Designing a minibinder against a TonB C-terminal domain

A tryptophan on a beta strand is the most distinctive residue of this site, which also takes in nearby loops and short helices. The target is a TonB C-terminal domain-containing protein from Sphingomonadales, and the binder has 70 residues.

Target sequence: MAGQGEVAVRAPSPDLSLANRPATPIGNPAAWVTPDDYPQDALHRGGQGTVAVAFMVDAQGTATQCRVTSTSGFRSLDVATCALIERRARYSPARDGQGRAIESTQMLRFRWEIDPSLKP

Starting binder: SEEVMRELARRPMRVTIELPDPKLVIDFRFDIKKKGYPVKVFFIYLDENGNVVKRLVGEGLWPVPESRLQ

Backbone model:
Amino acid sequence: MAGQGEVAVRAPSPDLSLANRPATPIGNPAAWVTPDDYPQDALHRGGQGTVAVAFMVDAQGTATQCRVTSTSGFRSLDVATCALIERRARYSPARDGQGRAIESTQMLRFRWEIDPSLKP
Amino acid sequence: SEEVMRELARRPMRVTIELPDPKLVIDFRFDIKKKGYPVKVFFIYLDENGNVVKRLVGEGLWPVPESRLQ
């Protein structure tokens, strides 16, 4: 222990209740997409489909480096999916065995539909 | 044409975000009789077998700006 003088405040101990946790979305993921986000050219052309993506969640919980891993077949839907994820997705970051925030890879699929049936 | 685009923008749309577990479906329903503002959004959580495990309804969270209805 330092006996004299000013001592810097120690960093808090890791929160072990969070140790070994995967990155998880925070807030409401439904807020990542609004009705206005459906690309207009896709609406005009009847574009629909599923976009698969991979992205990094950094230690601050921000989605970055989104890449399309499987195309919907419609470029504007593919581009919109990554743009929405990078702009709007927020995560509690993954944590290692010491409870420290670390980067992780996430994968999602967005399915875009026009005039869907009422059943999921 | 611009008229066609307005008609298409009033149609029901769904965006499903497939989270690893549970799967999230976001289902937007526009009520065009109320000037195109969305009045209900359904959030449907599915298990890996496609069974509904949770359902939520959000209201009034995504008003469509009047400029987007033209």
């Amino acid at each position: 222990m330092a006996g004299q003088g000013e001592v810097a405040v120690r960093a808090p101990s890791p929160d072990l209740s969070l140790a070994n946790r995967p990155a998880t979305p925070i807030g409401n993921p439904a807020a990542w997409v609004t009705p206005d986000d459906y690309p207009q050219d896709a609406l005009h052309r009847g574009g629909q489909g599923t976009v698969a993506v991979a992205f990094m969640v950094d230690a601050q919980g921000t989605a970055t480096q989104c890449r399309v891993t499987s195309t919907s077949g419609f470029r504007s839907l593919d581009v919109a999916t990554c743009a929405l994820i990078e702009r709007r997705a927020r995560y509690s970051p993954a944590r290692d065995g010491q409870g420290r925030a670390i980067e992780s890879t996430q994968m999602l699929r967005f399915r875009w539909e026009i005039d869907p049936s009422l059943k999921p | 044409s611009e008229e066609v685009m307005r008609e298409l923008a009033r149609r029901p749309m769904r965006v499903t975000i497939e989270l690893p577990d549970p799967k999230l479906v976001i289902d937007f329903r526009f009520d065009i009789k109320k000037k195109g503002y969305p009045v209900k959004v359904f959030f449907i959580y599915l298990d890996e077998n496609g069974n509904v495990v949770k359902r939520l309804v959000g209201e009034g969270l995504w008003p469509v700006p009047e400029s987007r209805l033209q």

The binder's first strand pairs with the target's strand from R109 to E113, where binder V15 meets that tryptophan, W112. Its second strand lies against the target stretch from P29 to P35.

All structures here are modelled, and each effect comes from a predicted score for the interface, not from measurement. Every substitution is made in the binder, on the best design so far, called the baseline.

Trial 1. Binder R14, in the first strand, forms a backbone hydrogen bond with target E113, rests against target E113 and P116, and hydrogen-bonds to the backbone of target S117. What does R14S do?

Result: The predicted effect is strongly negative, and the baseline stays. No reliable binding arrangement emerges. Serine can still pair through its backbone, so the likely loss is arginine's reach, and perhaps its positive charge beside a glutamate.

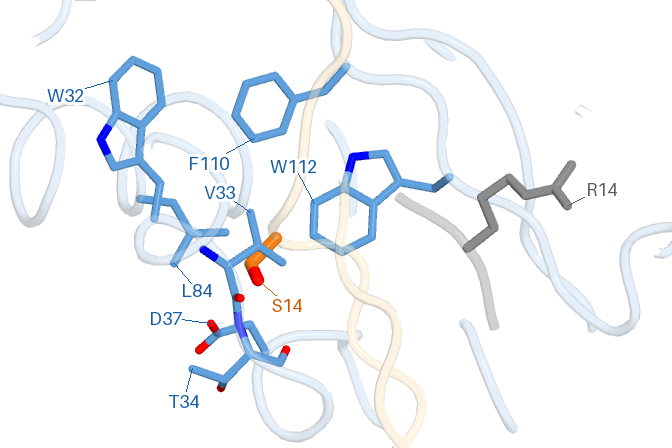
R14S overlaid on the earlier pose near target W32, V33, F110 and W112, with the old side chain gray, the new one orange and target residues blue. The close-ups each come from a single predicted structure, whose polar contacts are dashed; only those that persist from model to model count as bonds in the text.

Trial 2. Binder S1, at the chain's start, grazes target H44, while R29 in the second strand brushes target S117 and L118. How does S1V/R29G fare?

Result: It is predicted to be tolerated, without gain, and is not kept. Neither new residue holds a steady contact. Binder K35 gains a salt bridge to target D36, while binder R14 leaves target P116, among other small exchanges. The original glancing contacts seem dispensable.

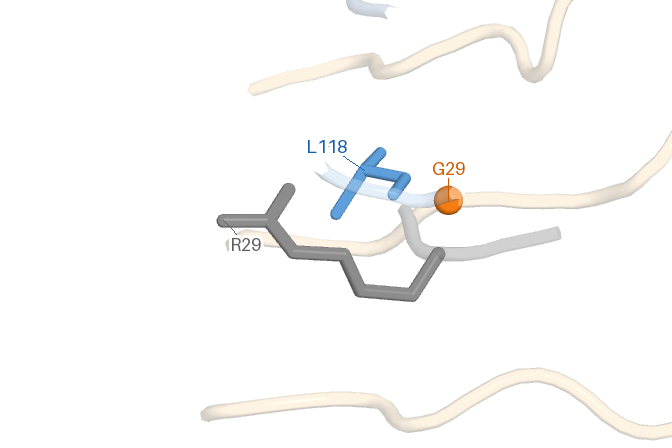
R29G beside target L118, with the old binder overlaid on the new pose.

Trial 3. Binder T16 pairs its backbone with target R111, and F43 in the third strand sits against target A30. What follows from T16D/F43M?

Result: Predicted affinity decreases sharply, so both are discarded. The model cannot place the binder with confidence. Aspartate favors strands much less than threonine does, which might outweigh any attraction to the arginine, but the methionine's share is unknown.

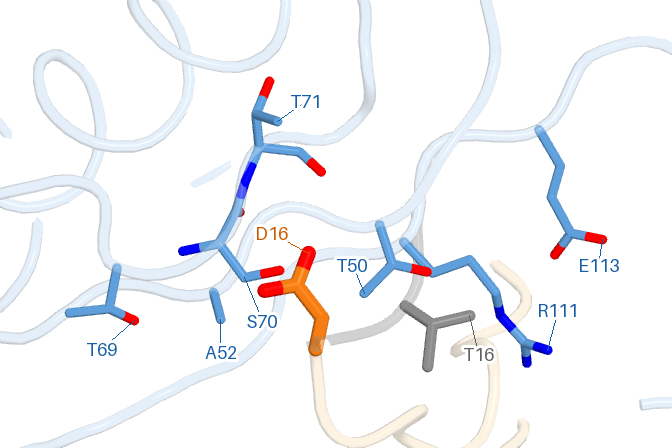
T16D overlaid on the earlier pose, with target residues including R111 and E113.

Trial 4. Binder E18 holds target R109 through backbone pairing, packing and a salt bridge; P65, in a loop, has no lasting target contact. Does E18Q/P65A help or hurt?

Result: It is expected to hurt badly and is dropped. The complex has no dependable pose. Glutamine keeps glutamate's shape but lacks its charge, making the salt bridge a plausible loss, although removing the proline could also matter.

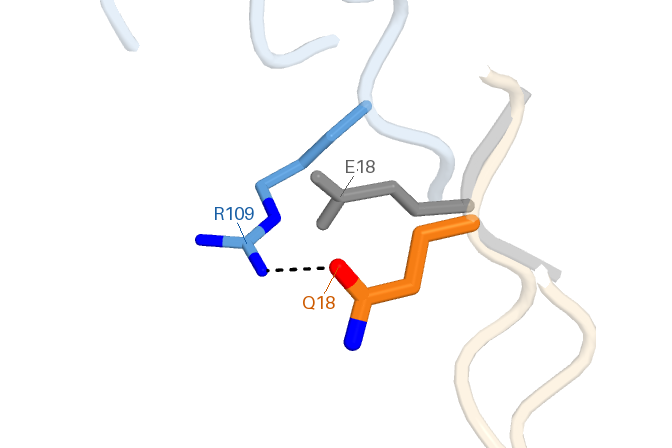
E18Q beside target R109.

Trial 5. Binder L8, in the helix, leans on target H44, and I26 in the second strand leans on target A30. What about L8S/I26Y?

Result: The variant is far inferior by the score, leaving the baseline in place. Its position on the target is uncertain. Serine removes nonpolar surface and tyrosine may crowd the contact with alanine; either could be responsible.

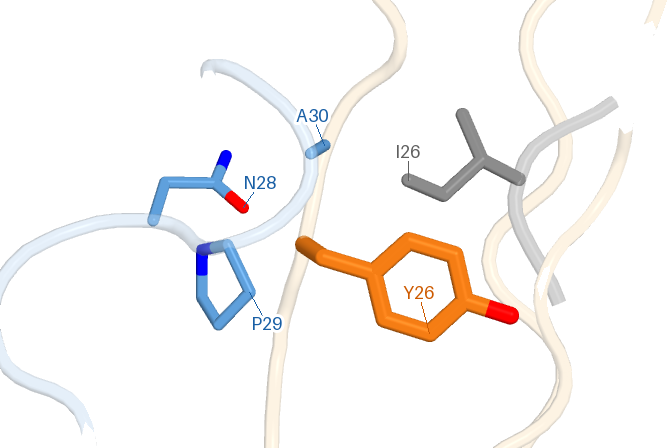
I26Y overlaid on the earlier pose near target N28, P29 and A30.

Trial 6. Binder P22, in the second strand, makes no steady target contact, whereas F43 touches target A30. Where does P22G/F43R lead?

Result: Predicted affinity increases greatly, and this becomes the baseline. Neither new residue engages the target steadily. Elsewhere, binder R11 hydrogen-bonds to the backbone of target L43, binder M13 reaches target P35, and binder I17 reaches target P29, while binder M5 leaves target H44. The pair may let the first strand seat better, though neither substitution can be credited alone. Phenylalanine at 43 is evidently not required.

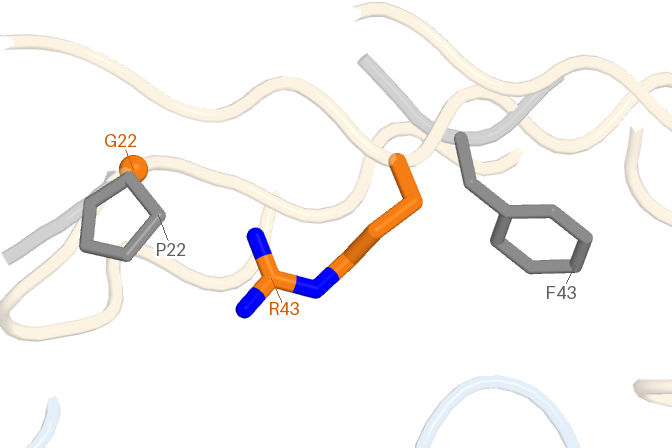
F43R and P22G, with the old binder overlaid on the new pose and no target residue near enough to draw.

Trial 7. Binder P63, in the fourth strand, now rests on target A31. What is the effect of P63A?

Result: It is predicted to be damaging and is not adopted. Alanine loses that contact, and binder F42 leaves target P120, although binder R14 gains a hydrogen bond to the backbone of target K119. The proline ring probably supplies packing or local rigidity that alanine cannot.

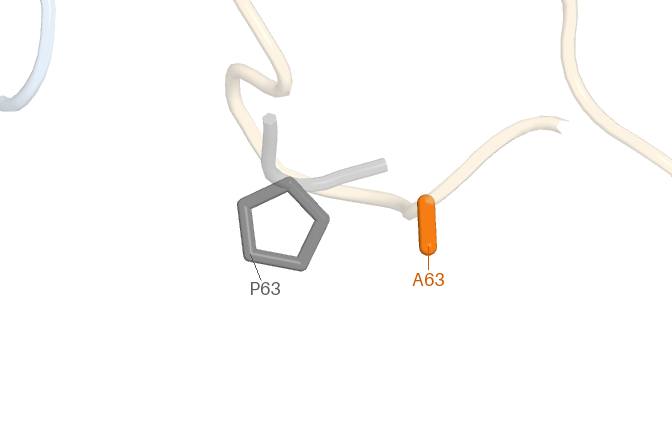
P63A, with the old binder overlaid on the new pose and no target residue near enough to draw.

Trial 8. Binder P12, in the loop before the first strand, touches target D115 and shares a backbone hydrogen bond with it. Binder W62, in the fourth strand, lies on target T34. How does P12Y/W62Y compare?

Result: The predicted effect is large and negative, so the baseline holds. No convincing pose is found. Tyrosine may be too bulky at 12 or an inadequate replacement for the broad tryptophan ring at 62; the trial cannot separate these.

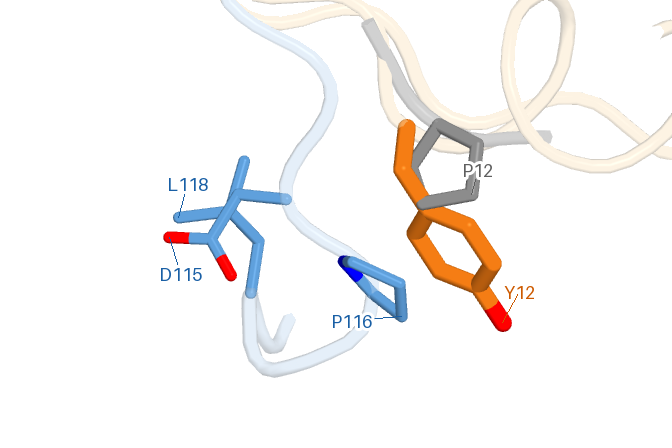
P12Y near target D115, P116 and L118.

Trial 9. Binder V25, in the second strand, contacts P120 at the target's very end. What happens with V25T?

Result: The design is far superior by the score, and T25 enters the baseline. The pose shifts, and threonine has no steady target contact. Binder R68 gains a salt bridge to target D36, while binder F42 leaves target P120 and binder L24 leaves target A30. Threonine keeps valine's strand-friendly branching but is more polar, so it may release the target's tail and allow a better overall fit.

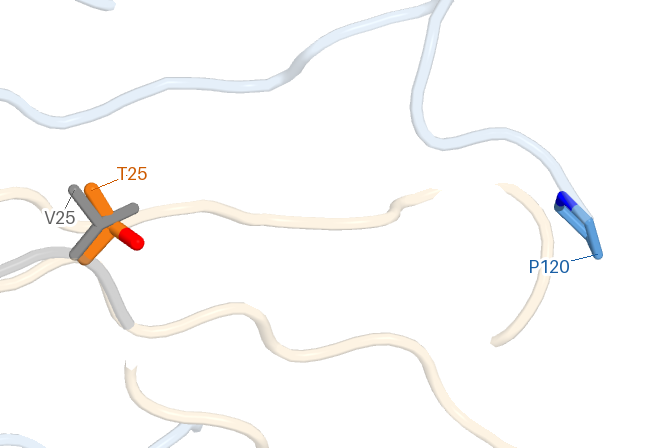
V25T near target P120.

Trial 10. Binder P38, in the third strand, has no regular target contact, and V57 in the fourth only skims target N28. What does P38L/V57I bring?

Result: The pair is predicted to be advantageous, and both are carried forward. L38 stays clear of the target and I57 still only skims it, so contacts do not explain the gain. Replacing proline may make the binder's own sheet more regular.

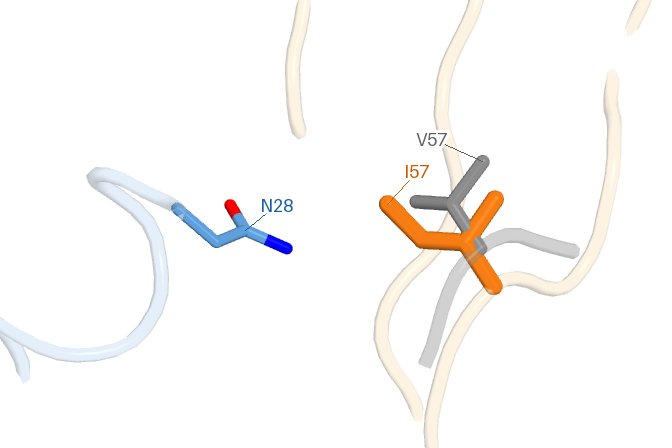
V57I beside target N28.

Trial 11. Neither binder P20, in a loop, nor R55, in the fourth strand, steadily touches the target. Does P20E/R55E matter?

Result: Predicted affinity is essentially unchanged, and the baseline remains. Neither glutamate finds a partner on the target, which probably explains why the added negative charge makes little difference.

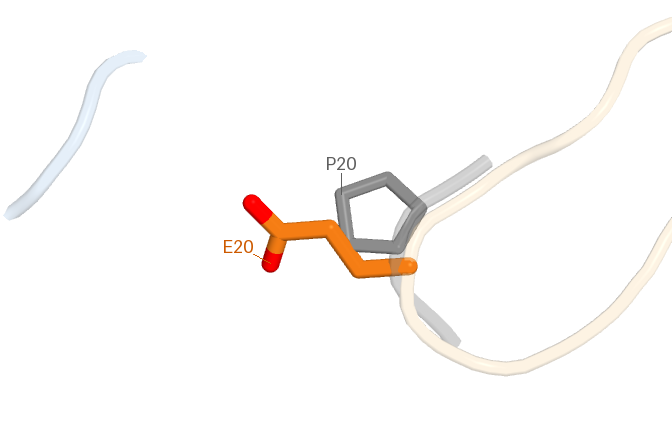
P20E, with no target residue near enough to draw.

Trial 12. Binder L19, at the end of the first strand, now makes only slight contact with target L108. What comes of L19F?

Result: The predicted effect is neutral, so leucine stays. The ring packs against target P25, P29, W32 and L108, and binder I26 gains target V33, but binder I17 loses target P29. The new packing may partly replace existing packing; more contact need not mean a better design.

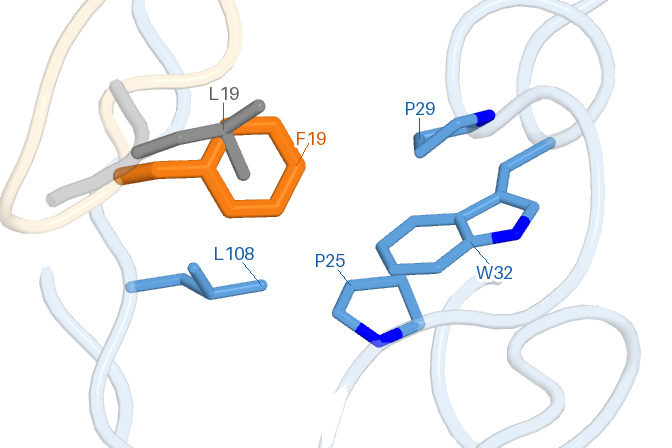
L19F among target P25, P29, W32 and L108.

Trial 13. Binder P12 still touches target D115 and pairs with its backbone. What does P12V do?

Result: It is expected neither to help nor to hurt, and is set aside. Valine keeps the backbone pairing, adds another hydrogen bond to target D115, and packs against target P116. Proline itself appears unnecessary here.

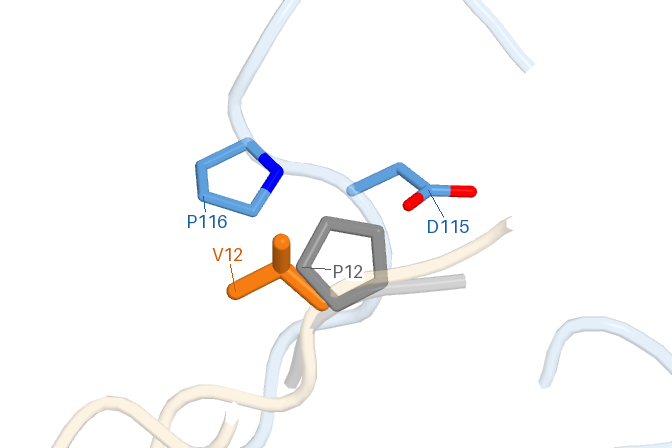
P12V beside target D115 and P116.

Trial 14. Binder M13, at the start of the first strand, nestles against target P35, Y38 and L43. How does M13I fare?

Result: The two designs are level by the score, and methionine remains. Isoleucine keeps target P35 and Y38 and trades target L43 for I114. This hydrophobic patch seems to accept either nonpolar shape.

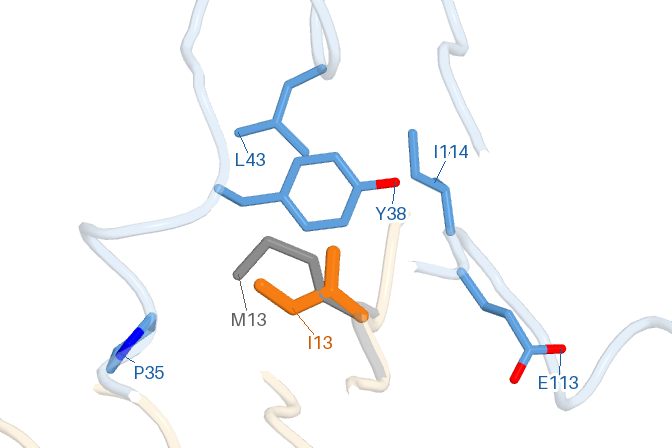
M13I among target P35, Y38, L43, E113 and I114.

Trial 15. Binder P12 lies against target D115, paired with its backbone, and V41 in the third strand meets target A30. What about P12G/V41I?

Result: Both together are predicted to be tolerated, with no benefit to carry forward. Glycine retains the backbone bond and I41 retains target A30, while binder R14 loses target P116. Position 12 probably contributes mainly through its backbone, suggesting that the loss in trial 8 comes from tyrosine's bulk or from W62Y.

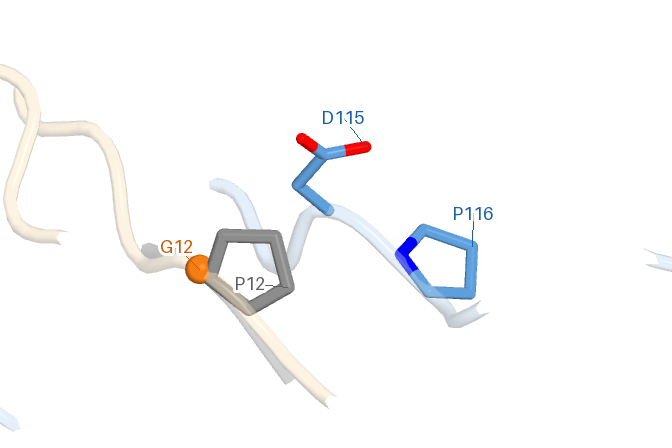
P12G beside target D115 and P116.

Trial 16. Binder R11, in the loop after the helix, hydrogen-bonds to the backbone of target L43 and touches target I114. What follows from R11N?

Result: Predicted affinity holds steady, and the baseline is retained. Asparagine keeps target I114 but loses the hydrogen bond, while binder L19 gains target P29. That bond appears optional, or is offset by the new packing.

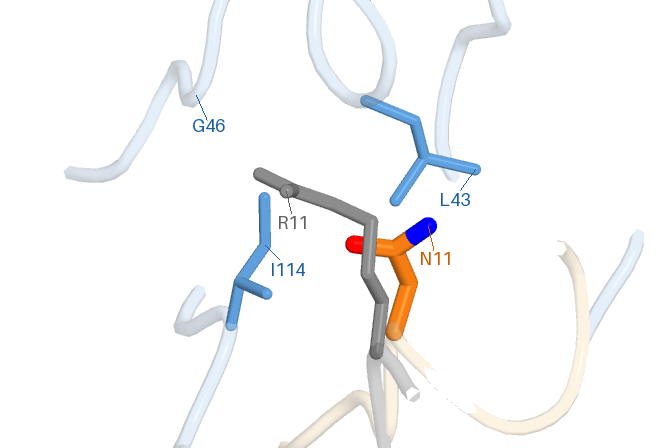
R11N near target L43, G46 and I114.

Trial 17. Binder L24, in the second strand, rests on target P29. Does L24I change anything?

Result: The score barely moves, so L24 stays. Isoleucine covers both target P29 and A30, while binder R11 loses target I114. Either aliphatic side chain seems adequate for this nonpolar surface.

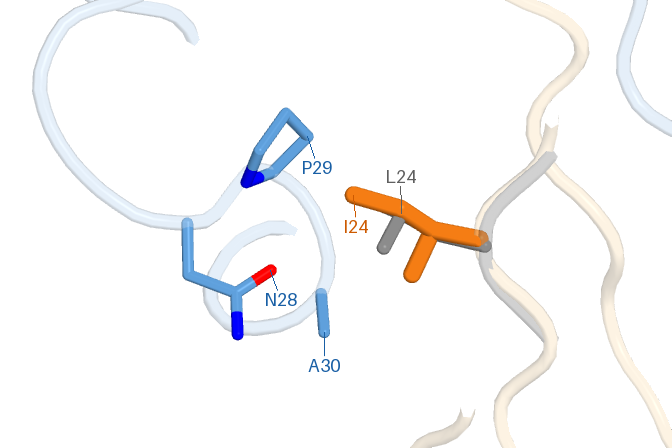
L24I near target N28, P29 and A30.

Trial 18. Binder R14 pairs its backbone with target E113 and lies across target E113 and P116; binder Y37, in the third strand, touches target P35. What is the effect of R14N/Y37I?

Result: The pair is expected to hurt and is rejected. N14 keeps only the backbone bond, while I37 still touches target P35. Binder R68 loses its salt bridge to target D36, and binder L19 gains target P29. As with R14S, shortening the arginine is a likely cause, though Y37I may contribute.

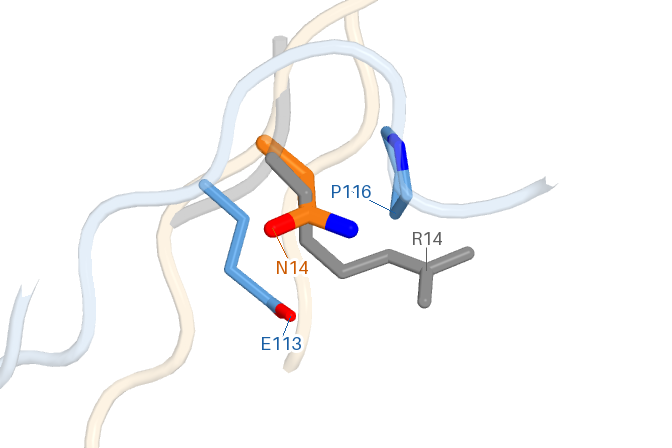
R14N beside target E113 and P116.

The best design overall comes from trial 10 and carries P22G/V25T/P38L/F43R/V57I. It is far superior to the start by the score, with a confidently predicted interface.

Final binder: SEEVMRELARRPMRVTIELPDGKLTIDFRFDIKKKGYLVKVFRIYLDENGNVVKRLIGEGLWPVPESRLQ

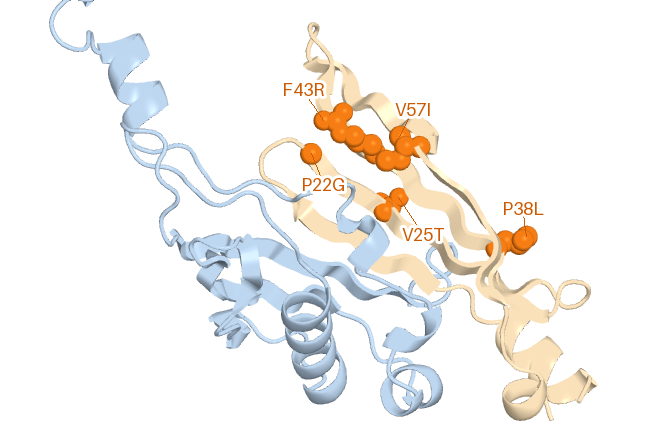
The final complex, with the target pale blue, the binder pale orange and side chains that differ from the start as orange spheres.

What does this target want? The predictions favor a strand that pairs binder positions 12, 14, 16 and 18 with target D115, E113, R111 and R109. The best-supported side chain is arginine at binder 14. Threonine at 16 and glutamate at 18 are worth keeping, although each is changed only alongside another substitution. Position 12 accepts proline, valine or glycine.

Beside this pairing, the models favor nonpolar packing. Binder M13, or isoleucine there, covers target P35 and Y38; binder V15 meets target V33 and W112; and binder I17 meets target P29 and F110. Aliphatic residues at binder 24, 26 and 41 cover target P29 and A30, while aromatic binder F28, Y37 and W62 gather around target P35. Binder R68 adds a salt bridge to target D36.

The predictions also favor threonine over valine at binder 25, proline over alanine at 63, and the pairs P22G/F43R and P38L/V57I. They argue against shortening binder R14 and, less certainly, against aspartate at 16, loss of charge at 18, serine at 8, and tyrosine at 12, 26 or 62. None of the retained substitutions makes a firm target contact, so the predicted gains seem to come from how the binder holds and presents its interface.